# Designing a nanobody against a DUF971 protein

The target was a DUF971 domain-containing protein from Trinickia.

Target sequence: METPQRIALNRTVRTLTVHWQDGRVDEFSDSTLRANCPCSACRRIRLQGGTIAIADEVAVFGIQPMGYGIQLVFSDGHSQGIYPWVYLDALAPRALVLQT

Starting nanobody, numbered sequentially along the chain: QVQLQESGGGLVQPGGSLRLSCAASGLTSSIYAMGWFRQAPGKEREFVAMISWRGGSTDYADSVKGRFTISRDNGKNTVYLQMDSLKPEDTAVYYCAAGYGAYVEVLPGESSVSWGQGTQVTVSS

Predicted starting complex, target first:
């Protein structure tokens, strides 16, 4: 929902990390981001019951700002996906981590 | 930051060939990969090809596999896109792009990619 403080790419381990304004930190593997690309073509594949074929070594080549989110450019040639901040927040694995 | 200068665009007939070049200058030691993207009128910018600085591995969009070849000049920060068997649907502005570093942090409004100004490729009889 809110704009993050900063975003980190680590191409060595193929992760993207979102540092939110409230101090929360969410780390995404590049393969998870690729598998959950929200573009119309990728959504259609998932709605038809298929899975997106992902190379084991897929990585984020780069990030383009879109105001309400980011466009991710992947090493497998896929760049159609725009990831709104609200989508990244909803995709974050921390949603499965309960407070103790 | 790096600066990217593209060249080699033009008008060509279907089945023809063009070779695009992109020279990088500035903080070039930080380049992790370079590539080519294109944007046709009324369409989104799409990936064409990339080459990794480490190991020289290449990747291509399905629409250009077997027709386009990306390469780099050893000892210089220049990449080339050899475009063979050109089709009218390859008509677009072609942009060179450079990605930085194995680790990079950006603010939400910053790009992690430097772009060239674009060079027009037109495939028409």
């Amino acid at each position: 929902m809110e704009t993050p403080q900063r975003i980190a790419l680590n191409r060595t381990v193929r992760t993207l990390t979102v540092h939110w304004q409230d101090g929360r930190v969410d780390e995404f593997s590049d393969s998870t981001l690729r598998a959950n690309c929200p573009c119309s073509a990728c959504r259609r594949i998932r709605l038809q019951g298929g899975t997106i074929a992902i190379a084991d070594e897929v990585a984020v080549f780069g990030i383009q700002p879109m105001g309400y989110g980011i466009q991710l450019v992947f090493s497998d040639g896929h760049s159609q996906g725009i990831y709104p901040w609200v989508y990244l927040d909803a995709l974050a694995p921390r949603a499965l981590v309960l407070q103790t | 930051q790096v600066q990217l200068q593209e060249s080699g665009g033009g008008l060509v007939q279907p089945g023809g060939s063009l070779r695009l070049s992109c020279a990088a200058s500035g903080l070039t030691s930080s380049i992790y990969a370079m590539g080519w993207f294109r944007q046709a009128p009324g369409k989104e910018r799409e990936f064409v090809a990339m080459i990794s600085w480490r190991g020289g591995s290449t990747d291509y969009a399905d629409s250009v596999k077997g027709r386009f070849t990306i390469s780099r000049d050893n000892g210089k920060n220049t990449v080339y896109l050899q475009m063979d068997s050109l089709k009218p649907e390859d008509t677009a502005v072609y942009y060179c792009a450079a990605g930085y570093g194995a680790y990079v942090e950006v603010l939400p409004g910053e790009s992690s990619v430097s772009w060239g100004q674009g060079t027009q490729v037109t495939v028409s009889s």

All structures and binding effects described here were predicted by computer, and none was measured.

Trial 1. G101K, Y103I and E110S changed the binder's CDR3 loop. Gly101 had hydrogen-bonded through its backbone to target Arg11, Tyr103 had rested against target Ala8 and Asn10, and Glu110 had grazed target Ile63 and Pro65. The variant scored far below the starting design. It could not be placed reliably on the target, leaving the cause unclear.

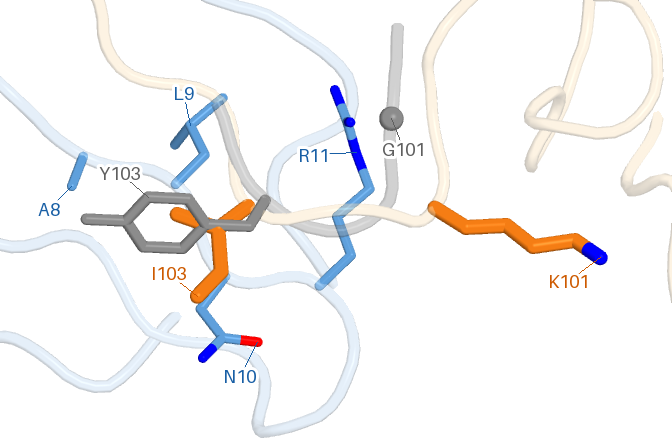
Y103I and G101K near target Ala8, Asn10 and Arg11, with old side chains gray, new ones orange and target residues blue. Dashes in these pictures mark polar contacts in a single prediction; only those that persist from model to model count as bonds in the text.

Trial 2. Y103F removed the hydroxyl from the ring lying against target Ala8 and Asn10, while E110Y replaced the glutamate near target Pro65. The modelled interface deteriorated sharply. No dependable binding geometry emerged, so neither mutation could be singled out.

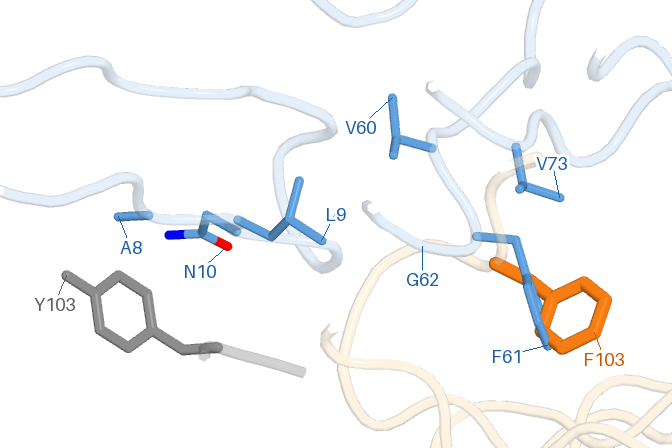
Y103F laid onto the earlier design's pose, with target Ala8, Asn10 and Phe61.

Trial 3. G99A, E105K and S111R came together. Gly99 had brushed target Arg11 and Phe61, Glu105 had formed a salt bridge with target Arg6, and Ser111 had hydrogen-bonded to target Ile63 and Gln64. This design scored below the start. Its placement was uncertain, though lysine facing Arg6 would plausibly turn attraction into repulsion.

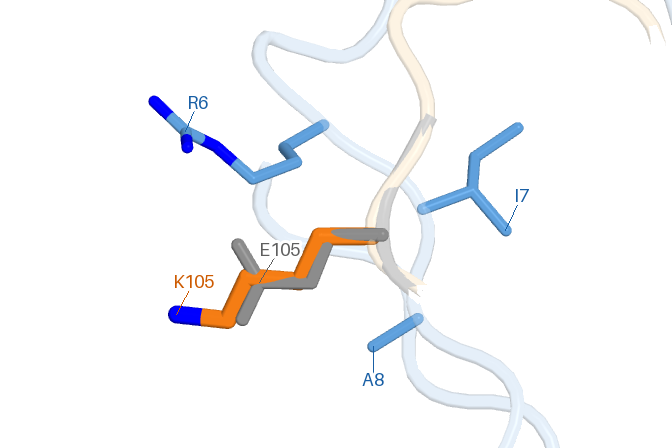
E105K beside target Arg6, Ile7 and Ala8.

Trial 4. D59E, G101S and E105D altered residues that had contacted target Asp76, Arg11 and Arg6, respectively. The result fell below the starting design, with no trustworthy pose to inspect. Aspartate keeps glutamate's charge but is shorter, so it may have reached Arg6 less easily.

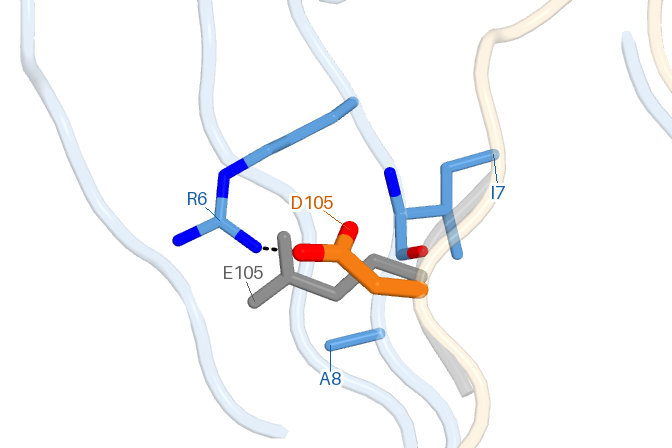
E105D beside target Arg6, Ile7 and Ala8.

Trial 5. A102G, V106T and S112Y replaced residues whose backbones had paired with those of target Arg11, Ile7 and Ile63, respectively. The modelled interface deteriorated greatly, and the binder's position became uncertain. Side chains influence backbone shape, so these may have disturbed the pairing.

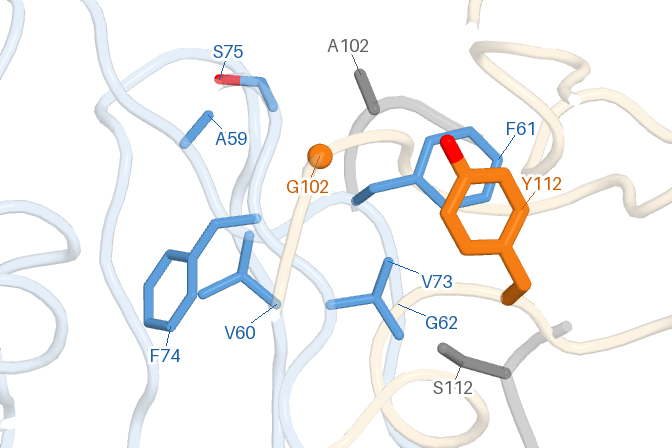
A102G and S112Y laid onto the earlier design's pose, with target Phe61, Gly62 and Val73.

Trial 6. G35A and V113I each added a carbon near target Phe61. Gly35 had only skimmed that ring, while Val113 had sat against it and target Gly62. The modelled interface improved, and both mutations were carried forward. Ala35 now met Phe61, and Ile113 also reached target Gln64 and Val73, suggesting that the extra nonpolar volume filled spare room.

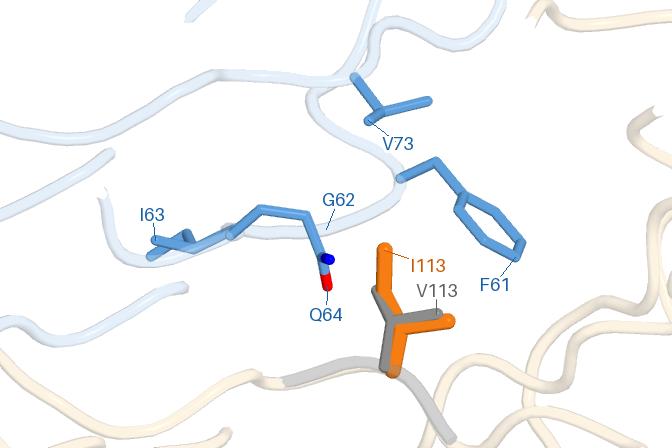
V113I among target Phe61, Gly62, Gln64 and Val73.

Trial 7. G99H, L107I and S111I changed the glycine near target Phe61, a leucine grazing target Gln5, and the serine bonded to target Ile63 and Gln64. The variant scored far below the best design so far and had no reliable pose. Histidine may have crowded Phe61, and isoleucine lacks serine's hydrogen-bonding hydroxyl.

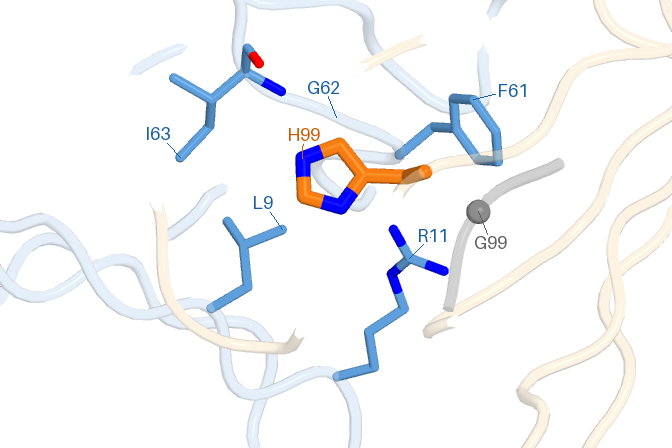
G99H near target Arg11 and Phe61.

Trial 8. A97H and G101Q enlarged an alanine resting on target Phe61 and the glycine bonded to target Arg11. A large deterioration of the modelled interface followed. Without a credible pose, crowding at either position remained only a guess.

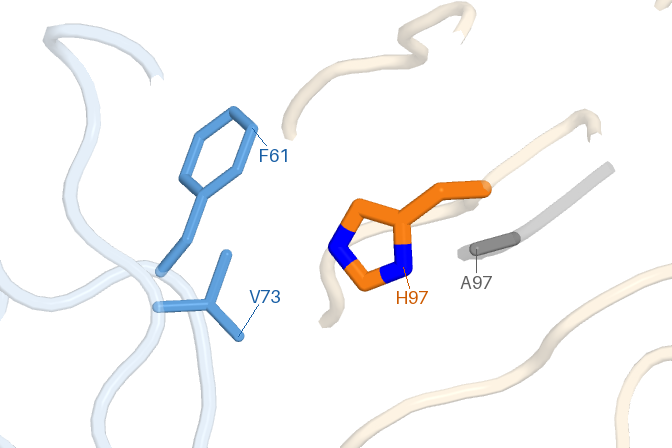
A97H with target Phe61 and Val73.

Trial 9. Y103H, E105Y and I113Y replaced the ring against target Ala8 and Asn10, the partner of target Arg6, and the isoleucine spanning target Phe61 and Gln64. Together they scored below the best design so far. His103 gained a hydrogen bond to Asn10, but Tyr105 lost the salt bridge and Tyr113 lost Phe61 and Gln64. Those losses probably outweighed the gain.

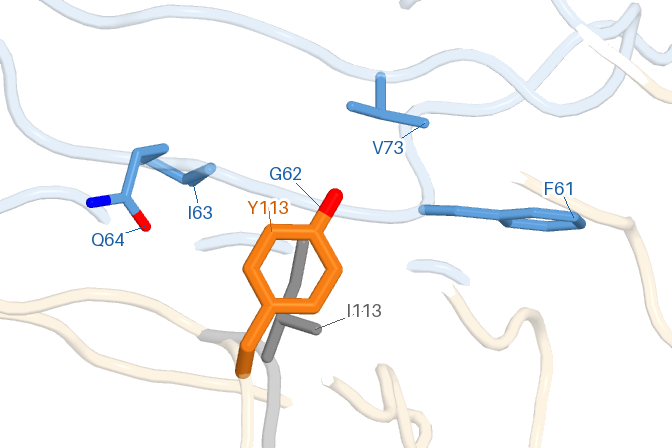
I113Y among target Phe61, Gly62, Gln64 and Val73.

Trial 10. A33G, G99A and E110S trimmed an alanine touching target Phe61, enlarged a glycine just reaching that ring, and removed a charge near target Pro65. The modelled interface improved, making this the best design so far. Ala99 and the binder's Tyr32 now lay against Phe61 as Gly33 receded, so relocating a methyl group may have seated the ring better. G99A and E110S had both appeared in losing combinations, a reminder that a mutation's companions matter.

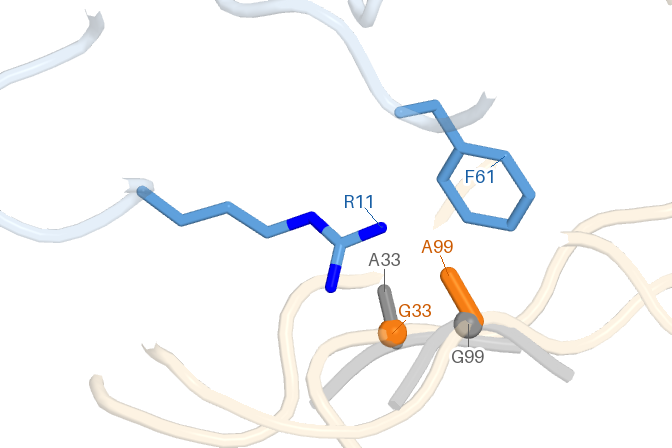
G99A and A33G near target Arg11 and Phe61.

Trial 11. A99N and A102Y replaced the alanine against target Phe61 and the one paired with the backbone of target Arg11. The pair scored below the best design so far. Yet Asn99 added hydrogen bonds to Arg11 and the Phe61 backbone, and Tyr102 leaned on Arg11. These contacts did not explain the drop, although burying a polar amide can be costly.

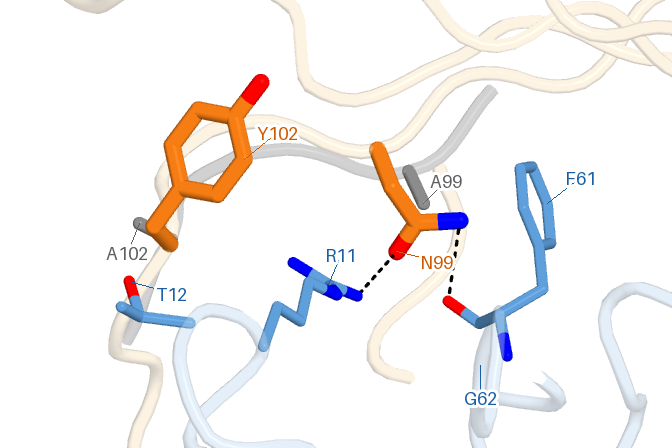
A102Y and A99N with target Arg11, Thr12 and Phe61.

Trial 12. Y32F, M50I and V106I involved all three CDR loops. Tyr32 had touched target Arg11 and Phe61, Met50 had touched target Phe61 and Ser75, and Val106 had paired with the backbone of target Ile7. The variant scored above the best design so far and replaced it. Those contacts persisted, and Ile106 also reached target Ile63. Closer hydrophobic packing probably helped, though no mutation was tested alone.

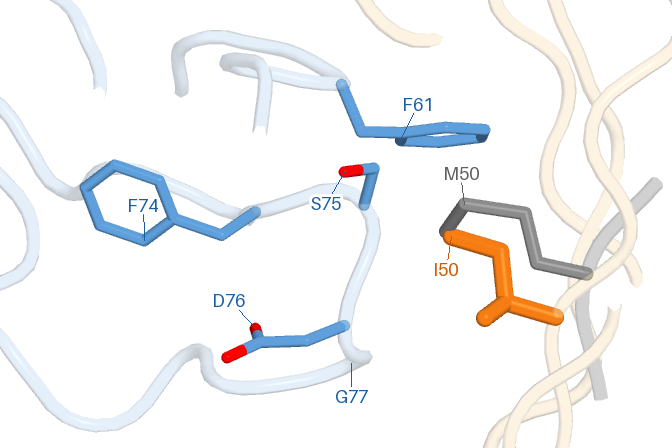
M50I near target Phe61 and Ser75.

Trial 13. M34Y, S52Y and S110H put rings at positions that had only glancing contact with target Phe61, Ser75 and Pro65, respectively. The modelled interface deteriorated markedly. The new rings remained peripheral, while the binder's Phe32 lost Phe61 and its Asp59 lost target Asp76. Other contacts formed, so the bulk may have shifted the fit.

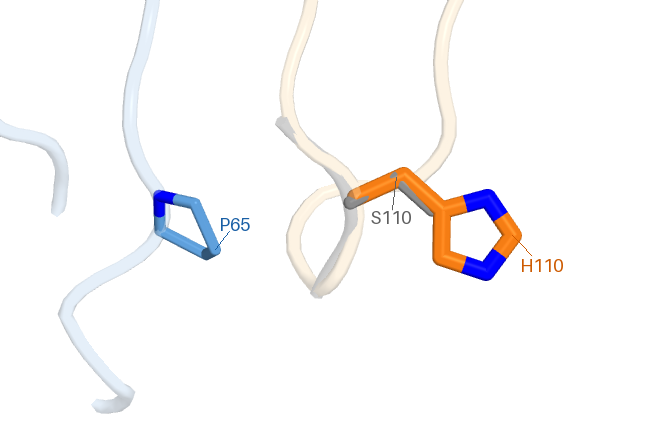
S110H beside target Pro65.

Trial 14. F32Y, I50M and I113V restored starting residues at positions that all touched target Phe61. This scored far below the best design so far. Tyr32 and Met50 kept the same partners, but Val113 lost target Gly62, Gln64 and Val73, consistent with isoleucine's extra reach being useful.

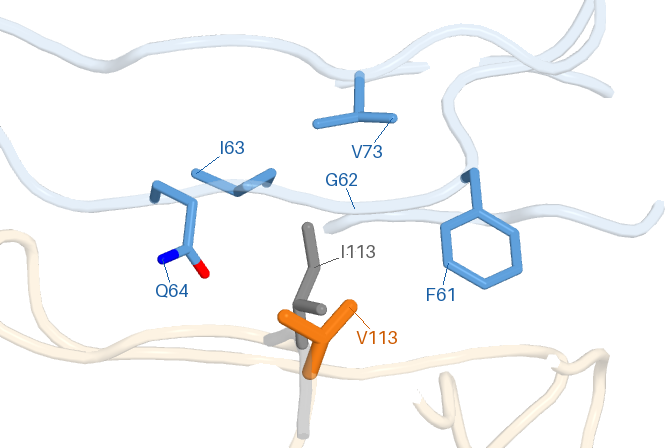
I113V among target Phe61, Gly62, Gln64 and Val73.

Trial 15. G33D and E105Y changed the glycine at the edge of target Phe61 and the glutamate paired with target Arg6. The modelled interface deteriorated steeply. Asp33 formed a salt bridge with target Arg11, but the binder's Phe32 and Tyr100 lost their contacts with that arginine, and Tyr105 merely lay against Arg6. The new charge pair apparently did not repay what was lost.

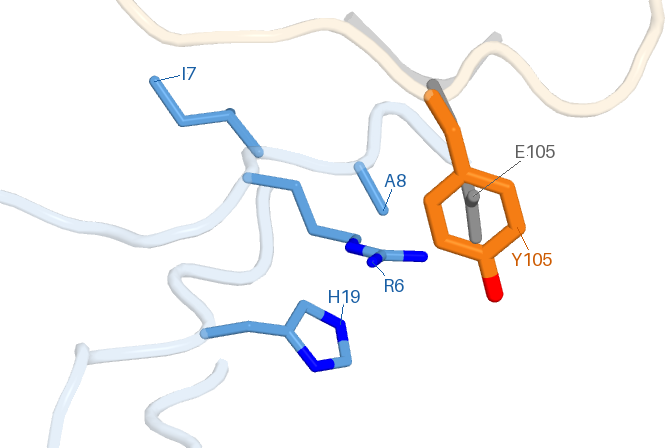
E105Y with target Arg6, Ala8 and His19.

Trial 16. F32Y, I50M and S110G reverted two residues against target Phe61 and removed a side chain skimming target Ile63 and Pro65. The design landed far below the best design so far. Tyr32 kept target Arg11 but lost Phe61, while Met50 retained its partners. Such modest changes hardly accounted for so large a fall.

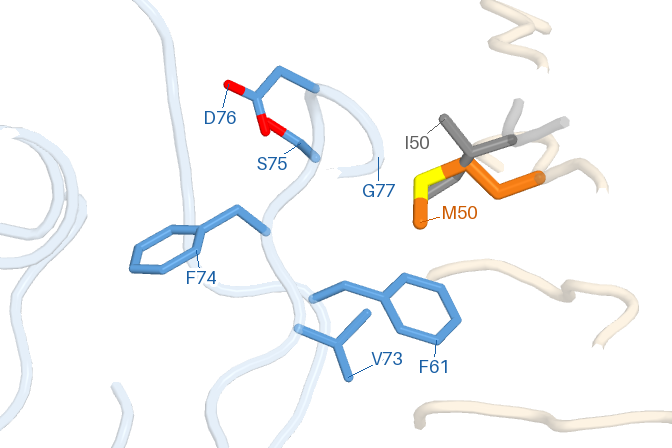
I50M near target Phe61 and Ser75.

Trial 17. S52D, Y100H and I106V altered a serine grazing target Ser75, a tyrosine whose backbone bonded to target Arg11, and the isoleucine against target Ile63. The modelled interface deteriorated. His100 and Val106 preserved their backbone bonds, but Val106 no longer reached Ile63 and Asp52 found no steady partner. Lost hydrophobic contact was one plausible cause.

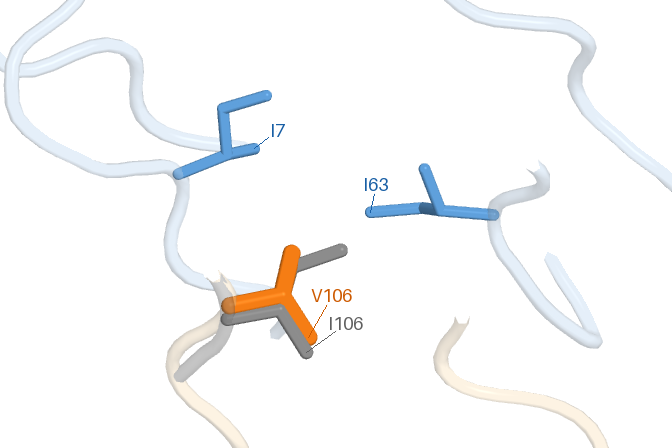
I106V with target Ile7 and Ile63.

Trial 18. F32R, G33E and A98R introduced charges around target Phe61, which Phe32 had pressed against and the other two had only brushed. The variant scored far below the best design so far. Glu33 formed a salt bridge with target Arg11, but Arg32 lost Phe61, and the binder's Tyr100 and Gly101 lost their backbone bonds to Arg11. As in trial 15, an acid at position 33 may have drawn the arginine away from its other partners.

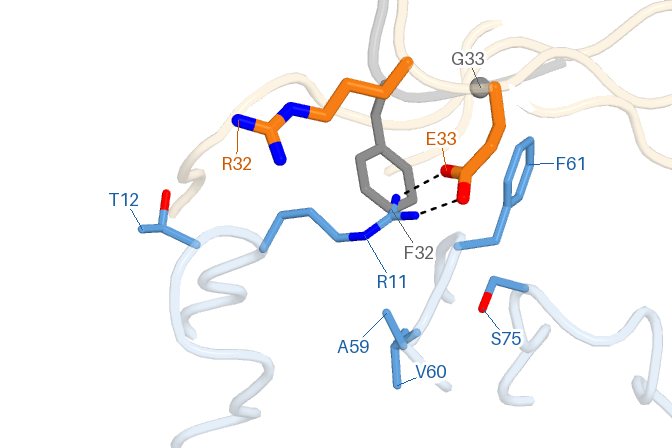
F32R and G33E near target Arg11 and Phe61.

The best design overall came from trial 12 and scored far above the start, with a confidently predicted interface. It carried Y32F, A33G, G35A, M50I, G99A, V106I, E110S and V113I.

Final sequence: QVQLQESGGGLVQPGGSLRLSCAASGLTSSIFGMAWFRQAPGKEREFVAIISWRGGSTDYADSVKGRFTISRDNGKNTVYLQMDSLKPEDTAVYYCAAAYGAYVEILPGSSSISWGQGTQVTVSS

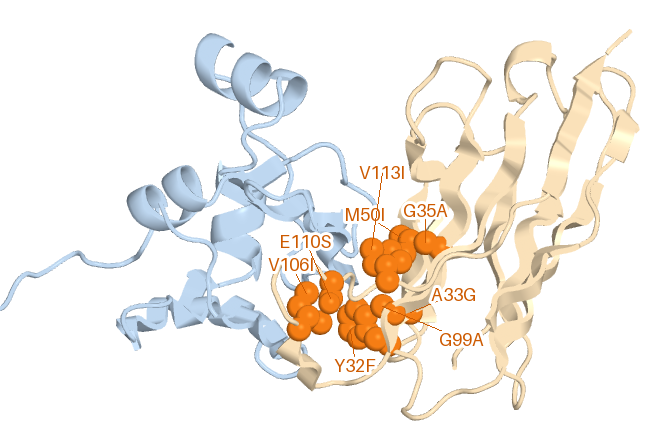
The final complex, with the target pale blue, the binder pale orange and side chains that differ from the start as orange spheres.

Against this target, the predictions favored a CDR3 that paired its backbone at positions 102, 104, 106 and 112 with target Arg11, Leu9, Ile7 and Ile63. Along that loop, they favored keeping Gly101 by target Arg11, Tyr103 against target Ala8 and Asn10, Glu105 opposite target Arg6, and Ser111 bonded to target Ile63 and Gln64. Around target Phe61, the preferred binder surface was nonpolar: Phe32, Ile50 and Ile113, with small residues at 33, 35, 97 and 99. Ile106 added hydrophobic contact with target Ile63.

The predictions disfavored combinations that put bulky or charged residues at those small positions, replaced the binder's Gly101 or Glu105, or gained a salt bridge to target Arg11 at the expense of backbone hydrogen bonds. Because mutations always came in groups, each single-position preference remains an inference.